# Designing a minibinder for a Streptomyces peptidase inhibitor family I36 protein

Target sequence: MRGRHLVKRLSATGAATLAAVAIGALGAQPAAADSSECQPNWFCLWQDSSYQGRMLSSPAQNISNIGDYMNDRTTSYWNRTDQWITVYYDSGYRGCLFAIPPGGSDAAVDPHLNDRVTSFAVGQWC

Starting binder: DFEEYVKARFKQFEKQMKQMLKYIEGVKDKALKKEYKKKAKKQQENFFKNMKEEIKKHKHAKSQQ

In silico complex, binder last:
């Protein structure tokens, strides 16, 4: 049905393809599309559950204050780095909450805690 | 509500400890695995200590109302 007489070769709709698409579009778009935007070797945090909403992404590094960007709301996360990441409720790596192993994720940080991640660091543990 | 907060802290910690232990169980380097187990145990001890202190502080503040 969609055998696509679009002749996909011509889909160079740069016009239209979509440019967007796959192709490109792809290259140009913001990471806010969905959880698949969290790339390998990144640590990613989202304002909403299930990896939705505003996303902060970072390589394995220390960030002493994510509050302004995340508005102190982190409801899901995914550690795609090969490092342990420790999260803290206050800026400057204070108020240790927990450490996330490589590959660790949580689609739903409890609402009573979701505004408590403000900094994170590589290693450290609590 | 403080009671719900405490429940959430314990529930989240249990989730995180399970993830940590699952990862540690798969570590092939025996010396590194042993180091991770020791650190995980310390993290658990610190968590309980900190929660006891938070609860005590809340009870004291409440008795001052």

All structures, and all verdicts on whether a change helps binding, are computed rather than measured.

## The binder's helices and the target's C-terminal region

The first candidate gives the binder tyrosine in place of Gln19, valine in place of Ile24 and phenylalanine in place of Tyr36. It ranks far worse, so the starting binder remains the working design. Position 19 loses its hydrogen bond to the target's Ser105 backbone, and positions 24 and 36 leave target Trp84.

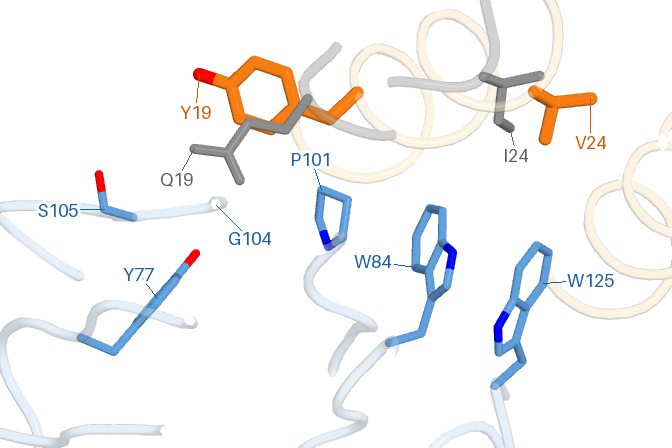
Binder Tyr19 and Val24 near target Trp84, Pro101 and Ser105, with old side chains gray, new ones orange and target residues blue. Here and below, any dashes link polar atoms that lie close in one sampled model; the text goes by what most predictions agree on, which may be fewer bonds.

With asparagine in place of Ala8, threonine in place of Gln19 and phenylalanine in place of Tyr23, the binder ranks worse. Asn8 hydrogen-bonds to target His112 but leaves Asp110, while Phe23 keeps tyrosine's contacts. The bond to target Ser105 disappears, perhaps because threonine is too short.

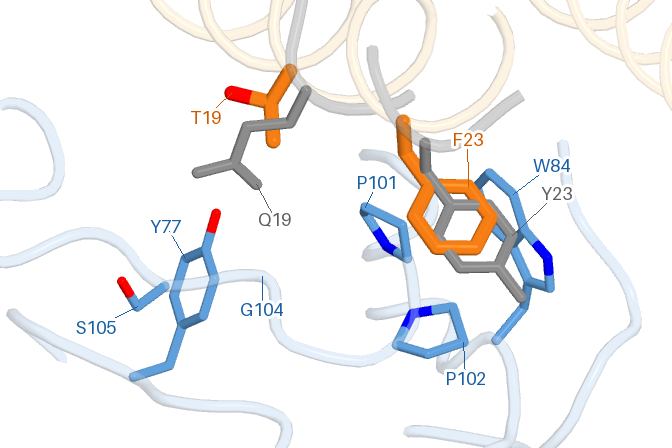
Binder Phe23 and Thr19 near target Trp84, Pro101 and Pro102.

Isoleucine in place of Lys39, alanine in place of Gln43 and serine in place of Asn46 rank far worse together. No reliable binding arrangement emerges. The replaced amides had hydrogen-bonded to the target's Cys126 backbone, which may help anchor helix 2.

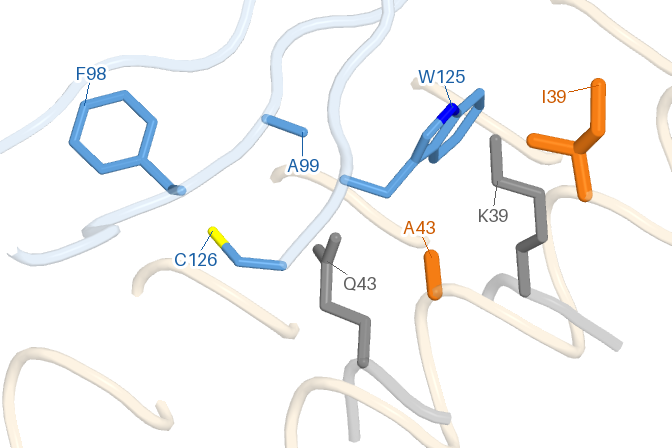
Substitutions to Ala43 and Ile39, with target Trp125 and Cys126.

## Helix 1 along target Tyr77, Phe98 and Leu113

A candidate with leucine in place of Glu4, tyrosine in place of Gln12 and leucine in place of Gln16 ranks worse. Tyr12 retains the hydrogen bond to target Asp106 but leaves Phe98, and nonpolar Leu16 cannot hydrogen-bond to target Tyr77. Binder Lys15 also loses its bond to the target's Ala108 backbone.

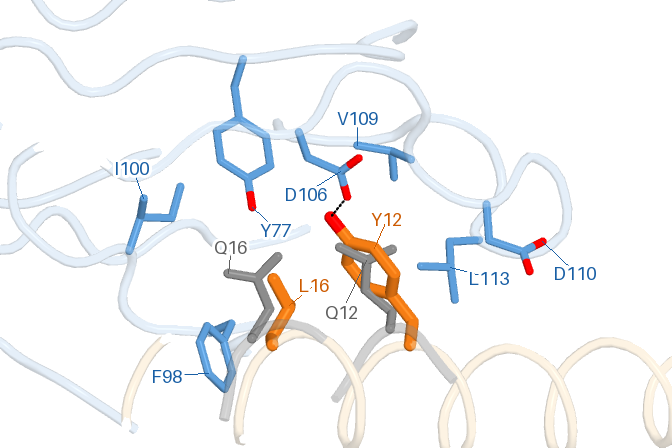
Binder Tyr12 and Leu16 near target Tyr77, Phe98 and Asp106.

Given lysine in place of Glu4, phenylalanine in place of Gln16 and asparagine in place of Gln19, the binder ranks far worse. Phe16 lies against target Phe98 and Ala99, but the hydrogen bonds to target Tyr77 and Ser105 vanish. Asn19 keeps glutamine's amide yet apparently lacks its reach.

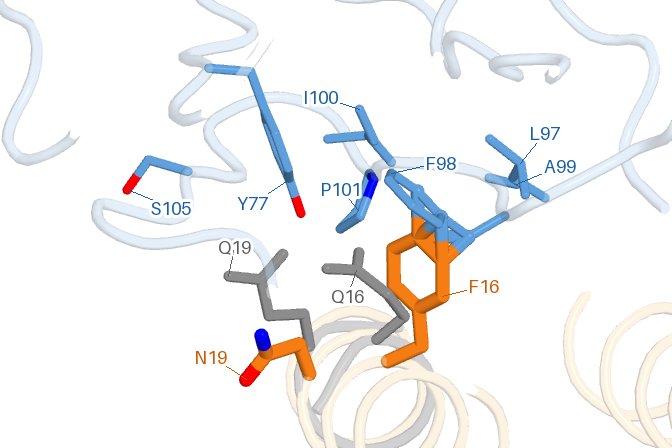
Binder Phe16 and Asn19 near target Tyr77, Phe98 and Ser105.

Glycine in place of Glu4, phenylalanine in place of Arg9 and tryptophan in place of Gln16 leave the ranking about level and are not kept. Both new aromatics reach target Leu97, and Trp16, which has a ring NH, preserves the hydrogen bond to target Tyr77. Losses elsewhere, including position 4's contact with target His112, may offset the added packing.

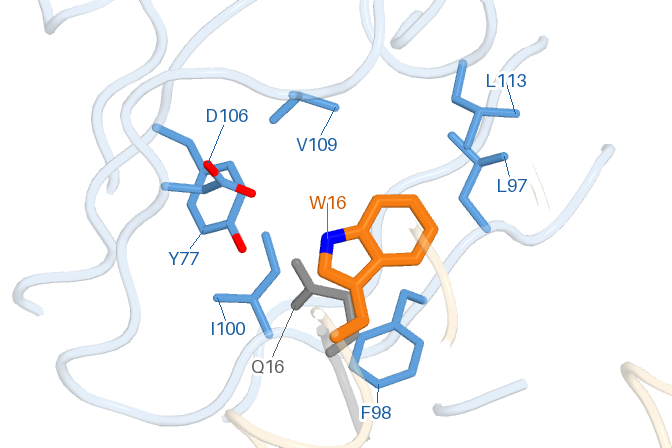
Binder Trp16 near target Tyr77, Leu97 and Phe98.

Combining methionine in place of Gln12, valine in place of Gln16 and tryptophan in place of Lys39 ranks far worse. The binder cannot be placed with confidence, so the removal of hydrogen-bond partners for target Asp106 and Tyr77 is only a possible cause.

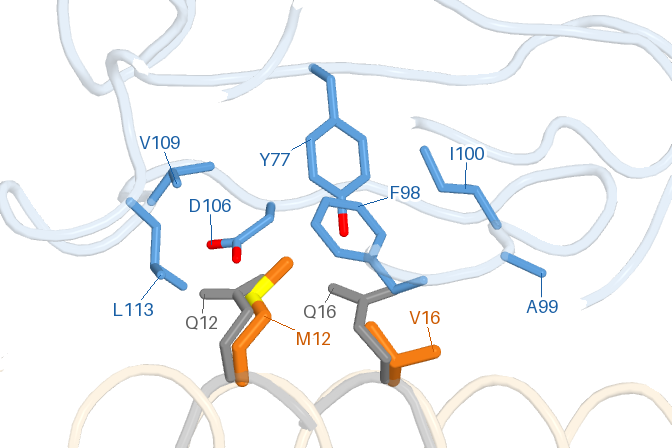
Substitutions to Met12 and Val16, with target Tyr77, Phe98 and Asp106.

With methionine in place of both Gln12 and Gln19, and isoleucine in place of Lys39, the candidate ranks worse. All three preserve the packing, but the methionines give up hydrogen bonds to target Asp106 and Ser105. Filling the space appears insufficient here.

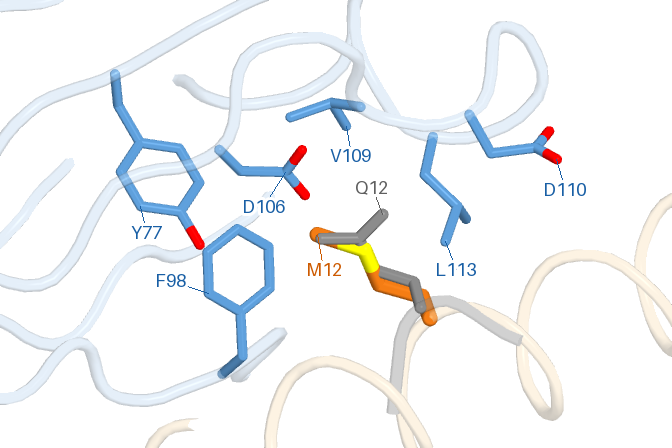
Binder Met12 near target Phe98, Val109 and Leu113.

Methionine in place of Ala8, phenylalanine in place of Tyr23 and isoleucine in place of Ala40 make the binder rank far worse. Ile40 meets target Trp125, but binder positions 4, 8 and 12 lose target His112, Leu113 and Phe98, respectively. Bulk at position 8 may push helix 1 outward.

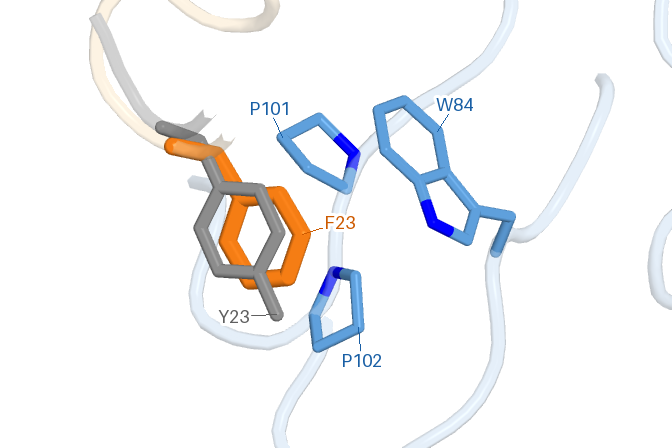
Binder Phe23 near target Trp84, Pro101 and Pro102, with the old binder overlaid on the new pose.

## Both helices, around target Trp84 and Phe98

The candidate carrying leucine in place of Lys39, valine in place of Gln43 and tyrosine in place of His58 ranks far worse. Lys39 had rested on target Trp125 and Gln43 had bonded to Cys126, while His58 had no lasting contact. Without a dependable complex, the cause stays unclear.

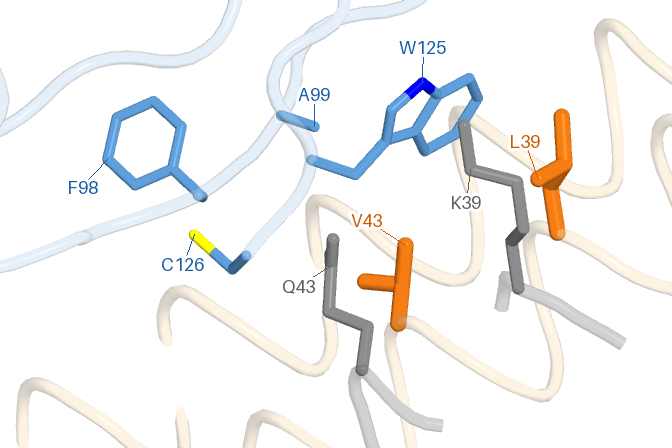
Substitutions to Val43 and Leu39, with target Trp125 and Cys126.

Histidine in place of Gln12, alanine in place of Met20 and valine in place of Gln43 rank better, and all enter the working design. The binder shifts: His12 hydrogen-bonds to target Tyr77 while staying against Phe98 and Leu113, and Val43 settles on target Trp84 and Gln124. Binder Arg9 now bonds to the target's Cys126 backbone. The smaller Ala20 may permit this movement, though no substitution is isolated. Val43 also appears in the previous candidate, so its context probably matters.

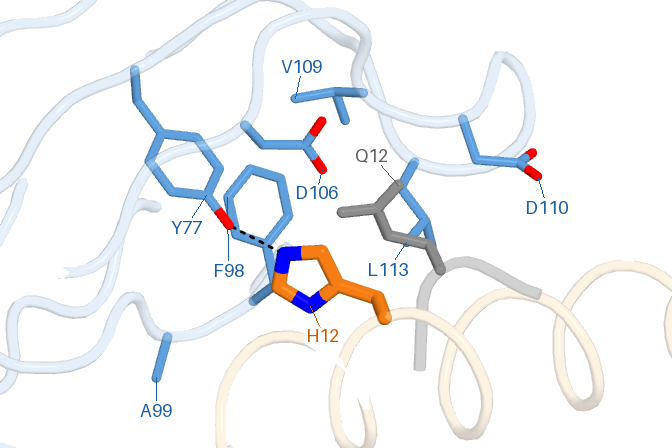
Binder His12 near target Tyr77, Phe98 and Leu113.

On this new background, glutamine in place of Glu4, tyrosine in place of Gln16 and histidine in place of Tyr23 rank far worse. Gln16 had sat against target Tyr77 and Pro101, and Tyr23 against target Asp82, Pro102 and Gly103. Tyrosine might crowd the former site, but the complex is too uncertain to tell.

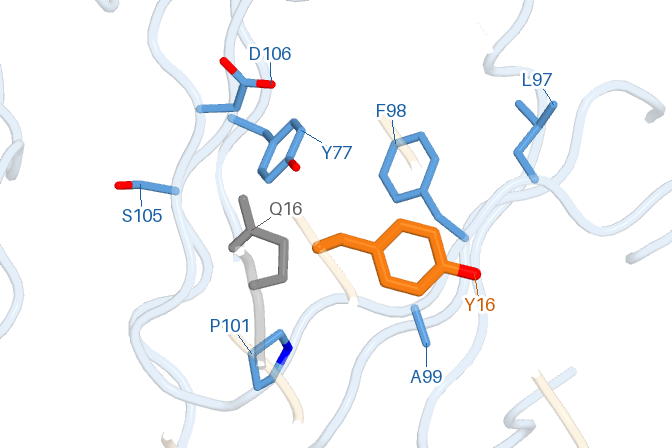
The substitution to Tyr16, with target Tyr77, Phe98 and Pro101.

With tryptophan in place of Glu4, serine in place of Phe13 and valine in place of Ala20, the binder ranks worse. Trp4 still meets target His112, Ser13 has no stable contact, and Val20 rests on target Trp84. The binder moves again, perhaps to accommodate valine, and its Arg9, Gln16 and Gln19 part from target Cys126, Pro101 and Gly104, respectively.

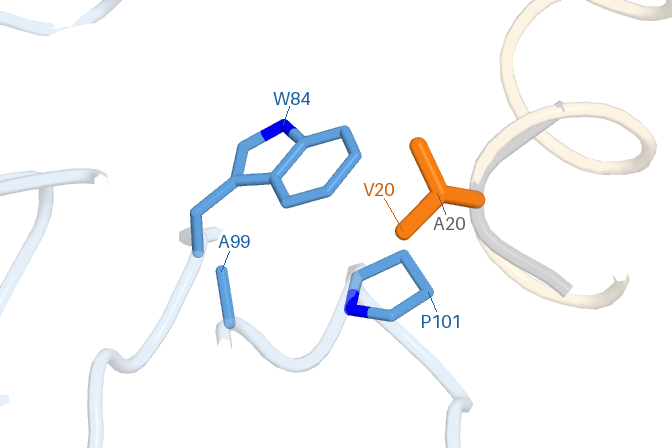
Binder Val20 near target Trp84, Ala99 and Pro101, with the old binder overlaid on the new pose.

## From target His112 to Pro101

Proline in place of Glu4, threonine in place of Tyr5 and isoleucine in place of Phe13 give a far worse ranking. Thr5 only grazes target Leu113, where tyrosine had packed, and binder Arg9 loses its bond to target Cys126. Proline and β-branched residues may also destabilize the helix.

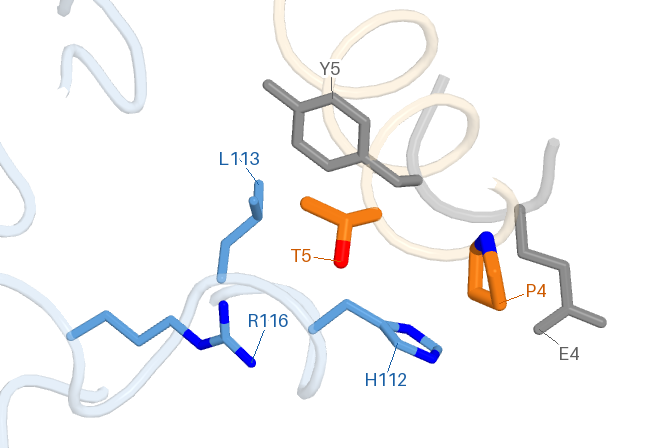
Binder Thr5 and Pro4 near target His112, Leu113 and Arg116.

A candidate with aspartate in place of Glu4, leucine in place of Gln16 and lysine in place of Tyr36 ranks better and becomes the working design. Asp4 stays on target His112, position 36 loses its hydrogen bond to target Asp82, and binder Arg9 switches to the target's Cys96 and Leu97 backbone. Leu16 trades a hydrogen bond for a nonpolar seat among target Tyr77, Phe98, Ile100 and Pro101. Leucine here previously reached only Phe98, which suggests that the shifted binder buries it better.

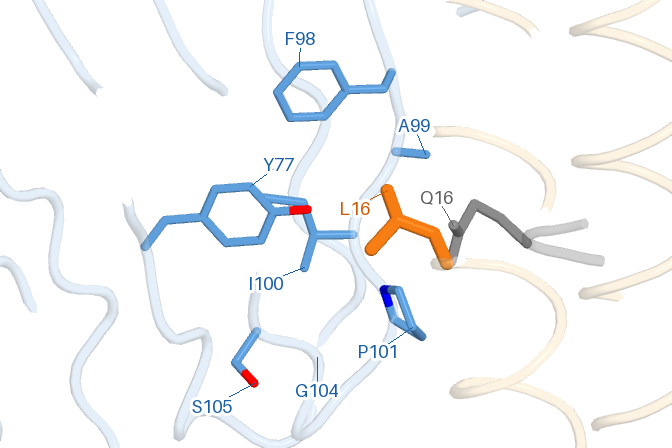
Binder Leu16 near target Tyr77, Phe98, Ile100 and Pro101.

## The binder's outer surface and the Trp84 and Tyr77 sites

With proline in place of Lys30, leucine in place of Lys39 and lysine in place of Glu45, the ranking is essentially unchanged, and the working design stands. Positions 30 and 45 have no lasting target contact before or after, while Leu39 merely brushes target Trp84, where lysine had rested.

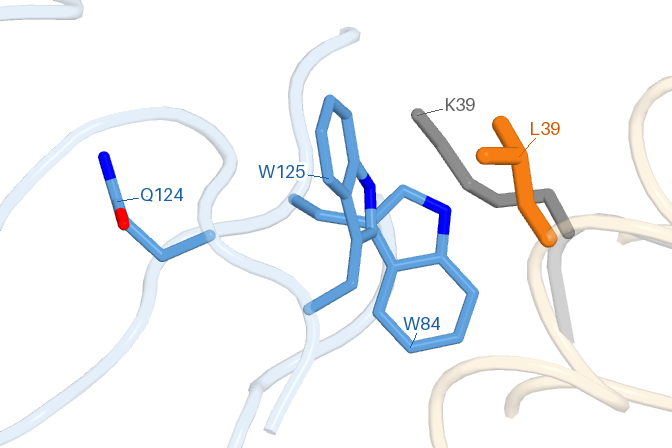
Binder Leu39 near target Trp84, Gln124 and Trp125.

Arginine in place of Lys7, tyrosine in place of His12 and alanine in place of Glu14 rank worse. Positions 7 and 14 remain outside the interface. Tyr12 keeps histidine's hydrogen bonds to target Tyr77 and Asp106, but binder Tyr5 loses target Arg116, and binder Ala8 loses target Asp110 and Leu113. The larger ring may displace these neighbors.

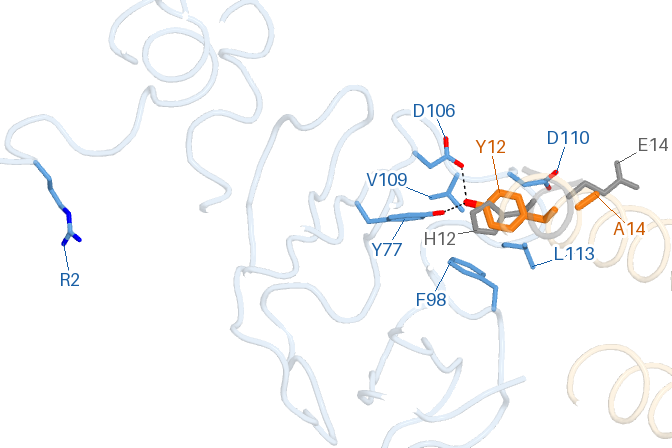
Binder Tyr12 and Ala14, with target Tyr77, Asp106 and Leu113.

## The whole interface

The best design carries Asp4, His12, Leu16, Ala20, Lys36 and Val43. It ranks far better than the starting binder, and its interface is confidently predicted.

Final sequence: DFEDYVKARFKHFEKLMKQALKYIEGVKDKALKKEKKKKAKKVQENFFKNMKEEIKKHKHAKSQQ

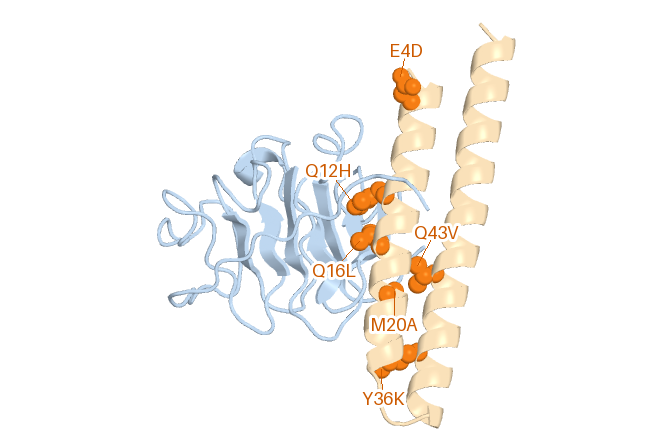
The final complex, with the target pale blue, the binder pale orange and side chains that differ from the start as orange spheres.

Because substitutions come in groups, preferences at single positions are inferences. The predictions favor a helix 1 centered on binder positions 12 and 16. Position 12 suits a compact polar ring, histidine, that bonds to target Tyr77 and Asp106. Position 16 suits leucine against target Phe98, Ile100 and Pro101, once His12, a small residue at 20 and valine at 43 are present.

Around this center, the predictions favor keeping binder Tyr5 and Ala8 on target Leu113, together with the long or amide-bearing side chains that hydrogen-bond to the target backbone: Arg9, Gln19 and Asn46. They argue against enlarging positions 8, 12 or 20 of the final design, shrinking Tyr5, replacing Gln19, or giving up a hydrogen bond without gaining a snug nonpolar fit.